A glutamate on one of the target's helices draws side chains from two loops of the starting nanobody, with an arginine on one side of it and a hydrophobic strip on the other. The target is a DHHA1 domain-containing protein from Poales, possibly a single domain of it. All structures and binding effects here come from prediction, and none is measured.

Target sequence: MWWCHQGLPIMVFSTDEASNKAVIYAGVPADAPNGFKVLDWLTPSIAPLKGKGGGGKNGLAQGQGSDASRVKEAMELATQIASMKLS

Starting nanobody: DVQLVESGGGLVQPGGSLRLSCAASGDISEIVFMGWYRQAPGKQRELVATIVEDYPPIYADSVKGRFTISRDNAKNTVYLQMNSLRPEDTAVYYCNARIRFSDGSSRRYWGQGTLVTVSS

Co-folded model of the target and the binder:
């Protein structure tokens, strides 16, 4: 997995303006700190998108949201939560 | 425009408790998230606790189990109940919120901060 081998947590947002939907993929490396679980990161980050996430196996999760206009807010939360958990 | 006003800071002995409040006022359509940051001397500002819409609160590991964030939606107010305080909790605590307006735009706002000192 490309992002897991980089040693950094990554969250990717893919939006479809026509349907006003977003798909989110999140990856956390296998050697991430014990308190940094991918679903605990993804789920609150995508709340502004009215999003729901699933997965968590092998540090990988995905989600979807029904308000793509709020992706910037979700990205900001993802950054803030990651910073809080890695510090 | 929007203002965030913190209150409740002060001097307390280790093991003590304080309750911080942050009231948001102004032309607000929706609050995307509200929460508390803190900045200790010589340190970067860090997120302590936040409430995102209807999701359960999120806490920094260093305060989990001791601090409780809550929200009164009718008053656009967030609270931070701080129990079992330690000297390392000494910091200026800042309220922060992302406010969405009726035109669909949103902005982050900060309060001026309230000082919490934990010392014997």
């Amino acid at each position: 997995m490309w992002w897991c081998h980089q040693g950094l947590p990554i969250m990717v947002f893919s939006t479809d303006e026509a349907s006003n939907k977003a798909v989110i993929y999140a990856g956390v490396p296998a050697d991430a700190p014990n308190g940094f679980k991918v679903l605990d990161w993804l789920t609150p980050s995508i709340a502004p998108l009215k999003g729901k996430g699933g997965g968590g196996k092998n540090g990988l999760a995905q989600g979807q949201g029904s308000d793509a206009s709020r992706v910037k807010e979700a990205m900001e939360l993802a950054t803030q939560i990651a910073s809080m958990k890695l510090s | 425009d929007v203002q965030l006003v913190e209150s409740g800071g002060g001097l307390v002995q280790p093991g003590g408790s304080l309750r911080l409040s942050c009231a948001a006022s102004g032309d607000i359509s929706e609050i995307v998230f509200m929460g508390w940051y803190r900045q200790a001397p010589g340190k970067q500002r860090e997120l302590v606790a936040t409430i995102v819409e209807d999701y359960p609160p999120i806490y920094a590991d260093s305060v989990k189990g001791r601090f409780t964030i809550s929200r009164d939606n009718a008053k656009n107010t967030v609270y931070l109940q701080m129990n079992s305080l330690r000297p390392e909790d000494t910091a200026v605590y800042y309220c922060n919120a992302r406010i969405r307006f009726s035109d669909g735009s949103s902005r982050r706002y900060w309060g001026q901060g309230t000082l919490v000192t934990v010392s014997s």

Numbering is sequential along each chain, with no antibody scheme. That glutamate is the target's Glu73, and the arginine is Arg70. The strip runs through Leu77, Ile81 and Met84, with Glu76, Gln80 and Pro44 alongside. All mutations are in the binder, and each variant is built on and compared with the working design, initially the starting nanobody.

## Variant 1: position 33

With p.Phe33Ser in CDR1, predicted binding is reduced. The phenylalanine rests on the target's Leu77, and the serine variant cannot be placed reliably. Serine is probably too small and polar to cover that leucine.

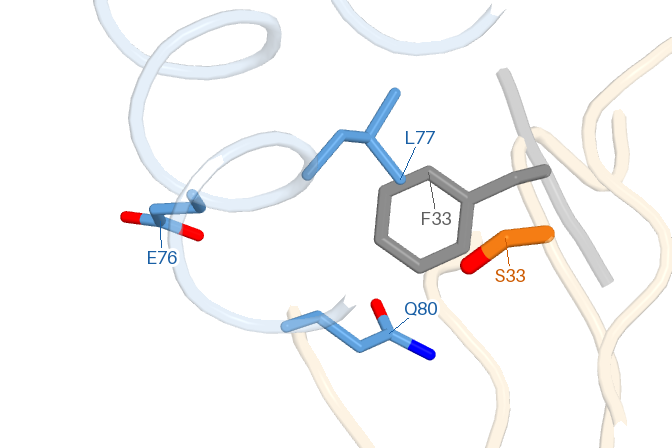
Close-up of p.Phe33Ser by Glu76, Leu77 and Gln80, with the old side chain gray, the new one orange and target residues blue. The close-ups each come from a single predicted structure, whose polar contacts are dashed; the text counts only contacts that most of the models share.

## Variant 2: positions 53, 59 and 100

Combining p.Glu53Asp and p.Tyr59Phe in CDR2 with p.Arg100Tyr in CDR3 reduces predicted binding. Binder Glu53 and Arg100 form salt bridges with target Arg70 and Glu73 respectively, while Tyr59 only grazes Met84 and Lys85. The variant has no dependable pose. Disturbing both charge pairs may explain this, but no mutation is isolated.

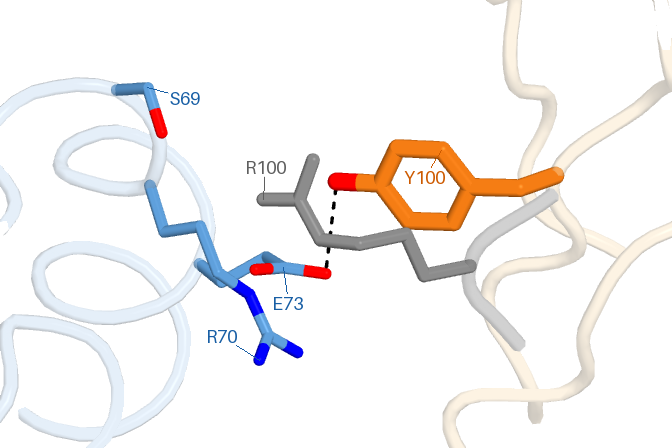
p.Arg100Tyr near target Ser69, Arg70 and Glu73.

## Variant 3: position 98

Predicted binding is essentially unchanged by p.Arg98Asp in CDR3. The arginine lies against target Glu73 and pairs with Glu76. Aspartate pairs with Arg70 in a shifted pose, and binder Glu30 loses its own bridge to that residue. The charge reversal seems to trade one arrangement for a comparable one.

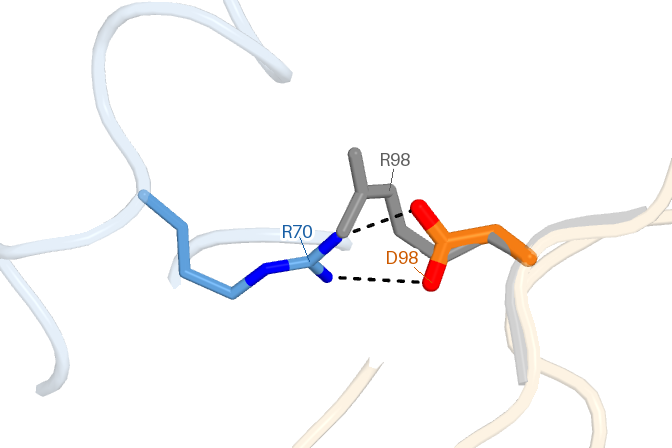
p.Arg98Asp and target Arg70, with the old binder laid onto the new pose.

## Variant 4: position 33

p.Phe33Tyr in CDR1 improves predicted binding. The ring still covers target Leu77, but now also lies against Glu76 and Gln80 and hydrogen-bonds to both. Tyrosine plausibly suits a hydrophobic spot with a polar rim. Elsewhere, the binder's Tyr59 backbone bonds to Lys85, and Glu53 loses its bridge to Arg70. This becomes the working design.

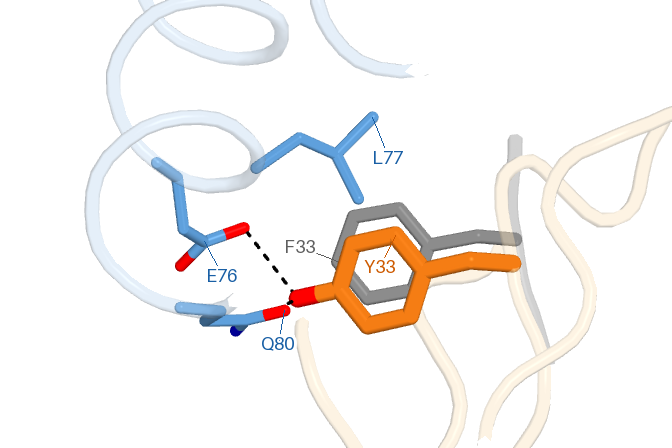
p.Phe33Tyr beside target Glu76, Leu77 and Gln80.

## Variant 5: position 98

p.Arg98Leu in CDR3 leaves predicted binding about level. Leucine gives up the arginine's contacts with target Glu73 and Glu76 and meets Pro48. The pose shifts, costing binder Tyr33 its hydrogen bonds. As with aspartate, the salt bridge to Glu76 from this position appears replaceable.

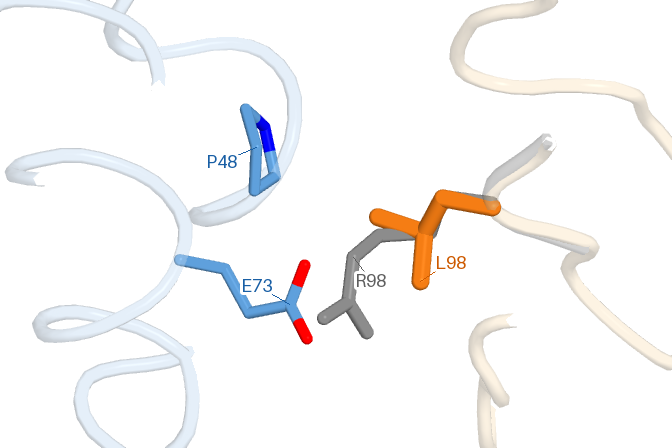
p.Arg98Leu with target Pro48 and Glu73, the old binder overlaid on the new pose.

## Variant 6: positions 33, 98 and 106

Together, p.Tyr33Arg in CDR1 and p.Arg98Ser and p.Ser106Leu in CDR3 sharply reduce predicted binding. They remove the ring over target Leu77, a salt bridge to Glu76 and the serine's hydrogen bond to Glu73, and no convincing complex emerges. Position 98 has tolerated change, so the other two are likelier causes.

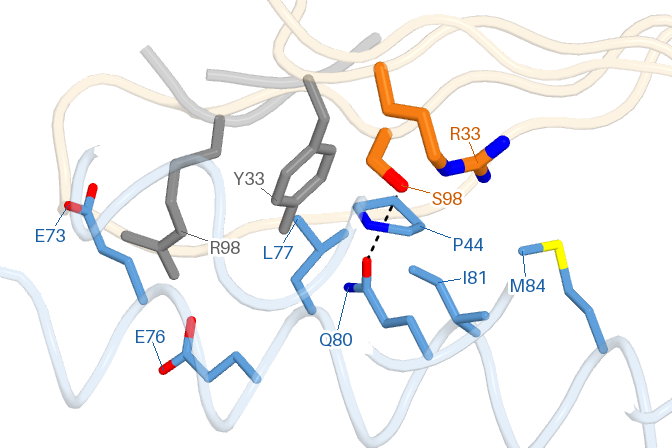
p.Tyr33Arg and p.Arg98Ser facing target Glu73, Glu76, Leu77 and Gln80.

## Variant 7: position 106

Predicted binding is greatly reduced by p.Ser106Arg in CDR3. The serine hydrogen-bonds to target Glu73. Arginine could in principle pair with that acid, yet the variant's placement is uncertain. A long side chain may not fit where a small hydroxyl does.

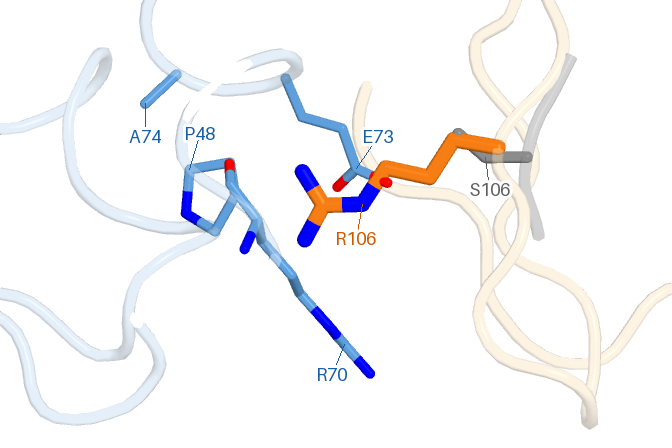
p.Ser106Arg near target Pro48, Arg70, Glu73 and Ala74, with the variant laid onto the earlier pose.

## Variant 8: position 30

With p.Glu30Asn in CDR1, predicted binding is improved. Glu30 has no stable target contact in the working design, and neither does the asparagine. The binder's Gly104 backbone gains a hydrogen bond to target Arg70, so the benefit may be indirect. The mutation joins p.Phe33Tyr in the working design.

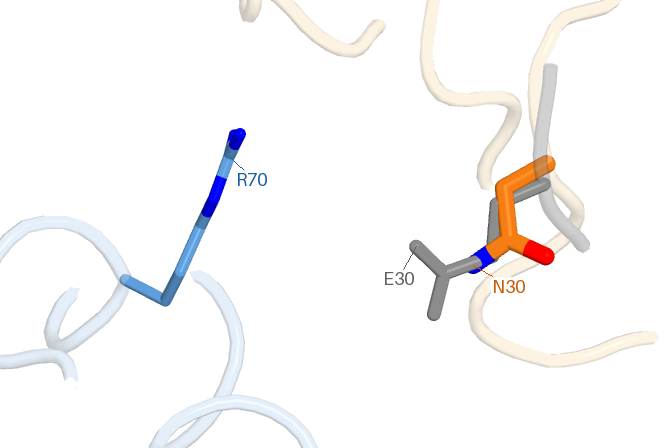
p.Glu30Asn and target Arg70.

## Variant 9: position 100

p.Arg100Lys in CDR3 strongly reduces predicted binding. The arginine bridges to target Glu73 and leans on Arg70 despite their like charges. Lysine keeps the bridge and bonds to the Ser69 backbone. Binder Asn30 and Val32 gain contacts with Arg70, while Tyr33, Ile58 and Tyr59 lose those with Glu76, Met84 and Lys85 respectively. This exchange does not readily explain so large a drop.

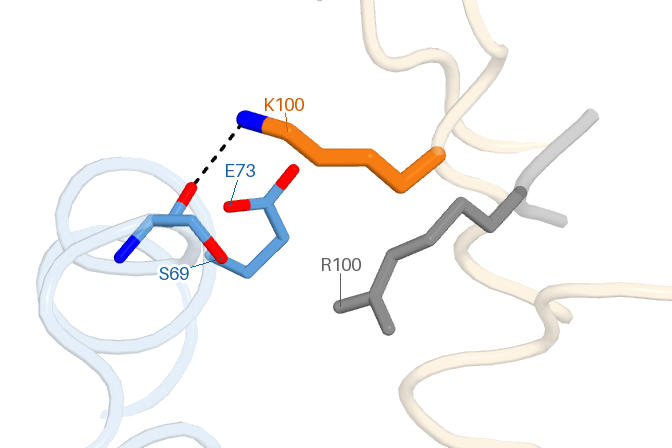
p.Arg100Lys with target Ser69 and Glu73, the old binder superposed on the new pose.

## Variant 10: positions 53, 58 and 100

When p.Glu53Asp and p.Ile58Val in CDR2 accompany p.Arg100Lys in CDR3, predicted binding is roughly unchanged. The shorter Asp53 only brushes target Ala47, which glutamate lies against. Val58 keeps Pro44 and Ile81 but lets go of Met84, and Lys100 again engages Ser69 and Glu73. One or both CDR2 mutations apparently offset the lysine's cost. The set is not kept.

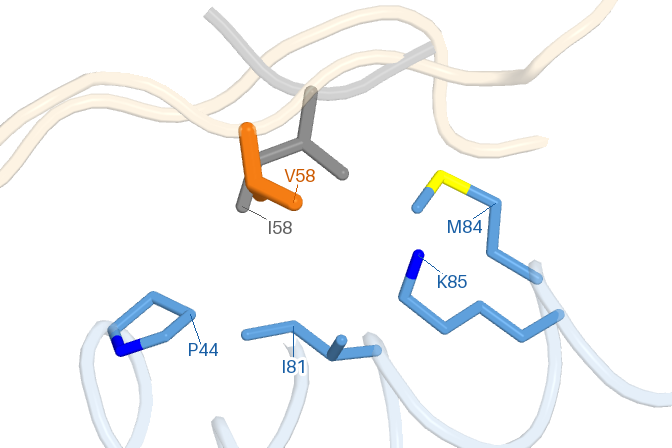
p.Ile58Val by target Pro44, Ile81, Met84 and Lys85.

## Variant 11: position 108

Predicted binding is much reduced with p.Arg108Asn in CDR3. A salt bridge to target Glu76 becomes a neutral hydrogen bond, and the pose shifts. Binder Glu53 regains Arg70, but Tyr33 loses its bonds to Glu76 and Gln80. In this background, the new arrangement seems a poor exchange.

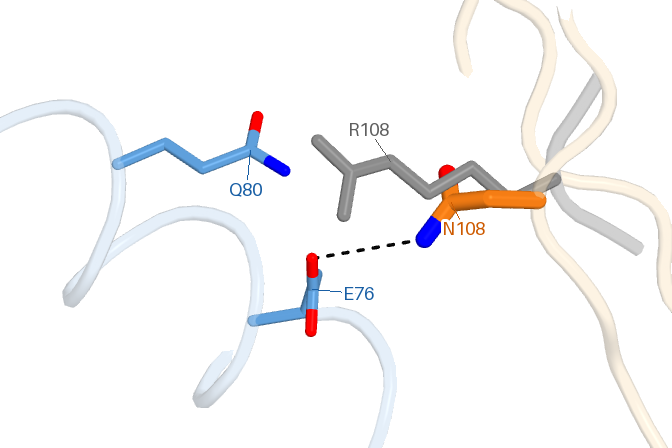
p.Arg108Asn near target Glu76 and Gln80.

## Variant 12: positions 33, 55 and 59

The combination of p.Tyr33Trp in CDR1 with p.Tyr55Asn and p.Tyr59Phe in CDR2 reduces predicted binding. Tryptophan covers target Glu76, Leu77 and Gln80 without tyrosine's hydrogen bonds. Asn55 hardly reaches Thr43, Pro44 and Ala47, where the ring rests, and position 59 loses its backbone bond to Lys85. Any of these losses could contribute.

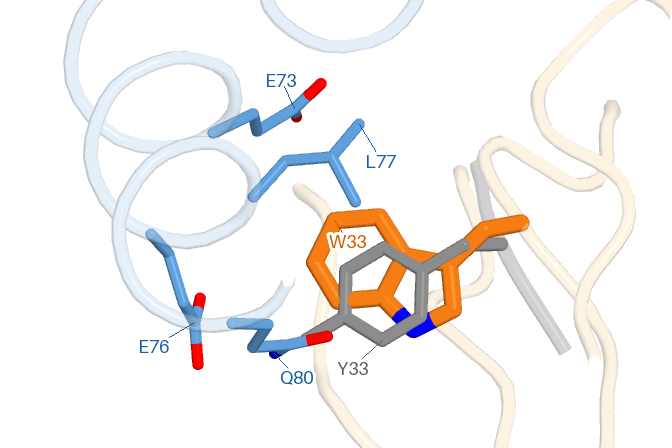
p.Tyr33Trp beside target Glu73, Glu76, Leu77 and Gln80.

## Variant 13: position 106

For p.Ser106Tyr in CDR3, predicted binding is steeply reduced. Serine's bond to target Glu73 gives way to a complex that cannot be modelled with confidence, although tyrosine also has a hydroxyl. Alongside the arginine and leucine variants, this suggests a size limit.

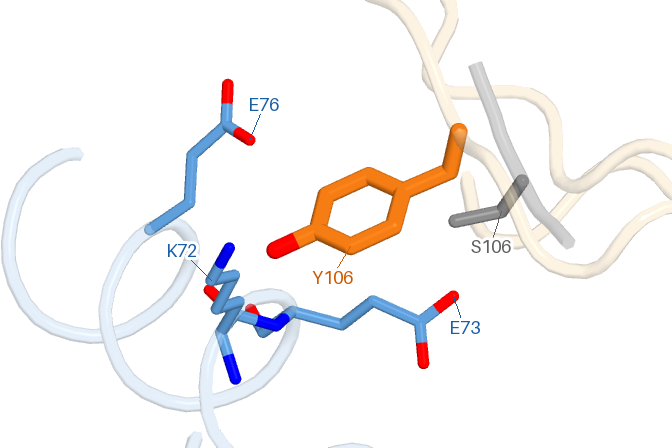
p.Ser106Tyr near target Lys72, Glu73 and Glu76.

## Variant 14: positions 52, 58 and 96

p.Val52Leu and p.Ile58Pro in CDR2, with p.Asn96Leu in CDR3, reduce predicted binding. Position 52 moves from target Leu77 to Pro44 and Ala47, and Pro58 keeps Pro44 and Ile81 but loses Met84. Leu96 lacks even asparagine's faint contact with Gln80, which binder Tyr33 also releases. A looser hold on this helix may be responsible, though no single mutation can be blamed.

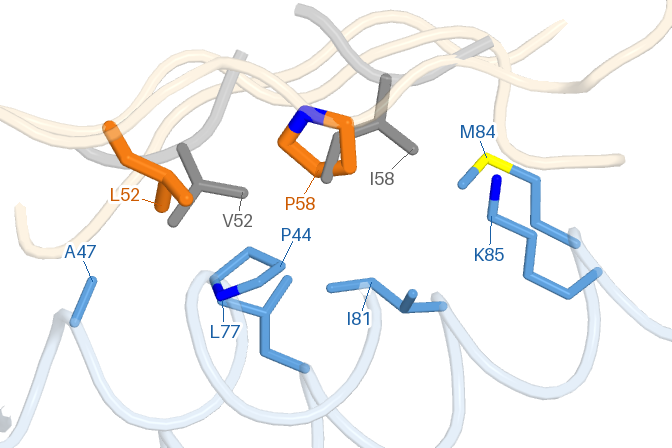
p.Ile58Pro and p.Val52Leu by target Pro44, Ala47, Leu77, Ile81 and Met84.

## Variant 15: position 58

With p.Ile58Asp in CDR2, predicted binding is heavily reduced. Isoleucine sits among target Pro44, Ile81 and Met84, whereas the aspartate variant finds no credible placement. Burying a charge against these nonpolar side chains is probably costly.

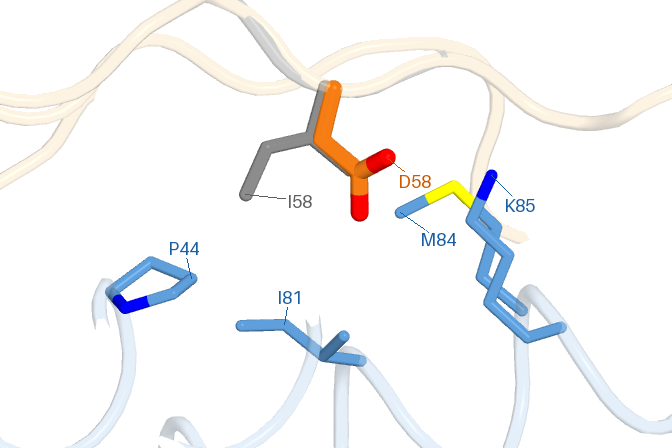
p.Ile58Asp near target Pro44, Ile81, Met84 and Lys85, with the variant laid onto the earlier pose.

## Variant 16: positions 58, 100 and 108

p.Ile58Val in CDR2, together with p.Arg100Lys and p.Arg108Asn in CDR3, improves predicted binding. In a shifted pose, Val58 holds target Pro44 and Ile81 without Met84. Lys100 bonds to the Ser69 backbone and both pairs with and lies along Glu73, while Asn108 only skims Glu76. Binder Asn30 and Val32 gain Arg70, and Tyr33 loses its bond to Gln80 and its hold on Glu76.

Each CDR3 mutation is very unfavorable alone, so their effects evidently depend on context. Valine appears in both combinations that tolerate the lysine, but is never tested by itself. All three enter the working design.

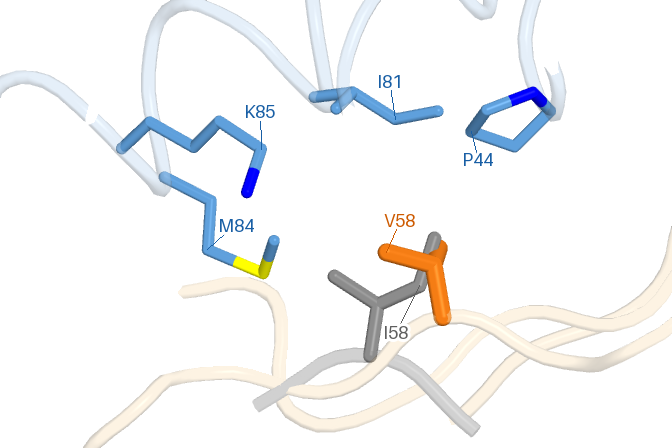
p.Ile58Val against target Pro44, Ile81, Met84 and Lys85.

## Variant 17: position 55

Predicted binding is reduced by p.Tyr55Trp in CDR2. Tyrosine rests on target Ala47, and tryptophan keeps that contact and adds Lys50. The contacts do not explain the decline.

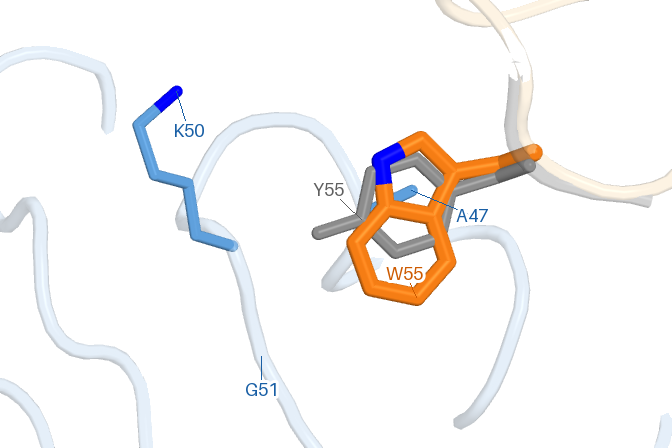
p.Tyr55Trp near target Ala47, Lys50 and Gly51.

## What this target wants

The best design is variant 16, carrying p.Glu30Asn, p.Phe33Tyr, p.Ile58Val, p.Arg100Lys and p.Arg108Asn. Its predicted binding is greatly improved over the start, with moderate confidence in the modelled interface.

Final nanobody: DVQLVESGGGLVQPGGSLRLSCAASGDISNIVYMGWYRQAPGKQRELVATIVEDYPPVYADSVKGRFTISRDNAKNTVYLQMNSLRPEDTAVYYCNARIKFSDGSSRNYWGQGTLVTVSS

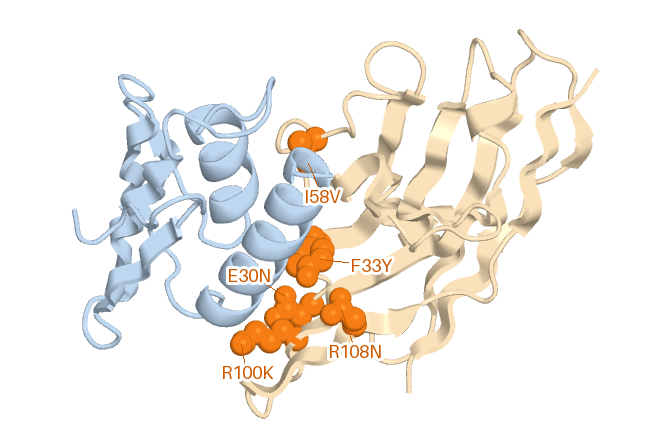
The final complex, with the target pale blue, the binder pale orange and side chains that differ from the start as orange spheres.

The predictions favor nonpolar cover for the target's hydrophobic strip. That means an aromatic ring at binder position 33 over Leu77, preferably tyrosine, although its hydrogen bonds do not persist in the final pose. Position 58 suits valine or isoleucine against Pro44 and Ile81, and Tyr55 is worth keeping over Ala47. The untested framework residues Leu47 and Ala60 cover Met84, while Tyr37 bonds to Gln80.

At the charged end, the predictions favor a positive residue at binder position 100 and a small serine at 106, both engaging target Glu73. Binder Asn30, Val32 and Glu53 meet Arg70 in the final model, and position 98 is comparatively permissive.

The changes to avoid, on these predictions, are bulk at 106, an acid at 58, serine at 33 and tryptophan at 55. Lys100 and Asn108 are favored only as a set with Val58, and neither should be introduced alone.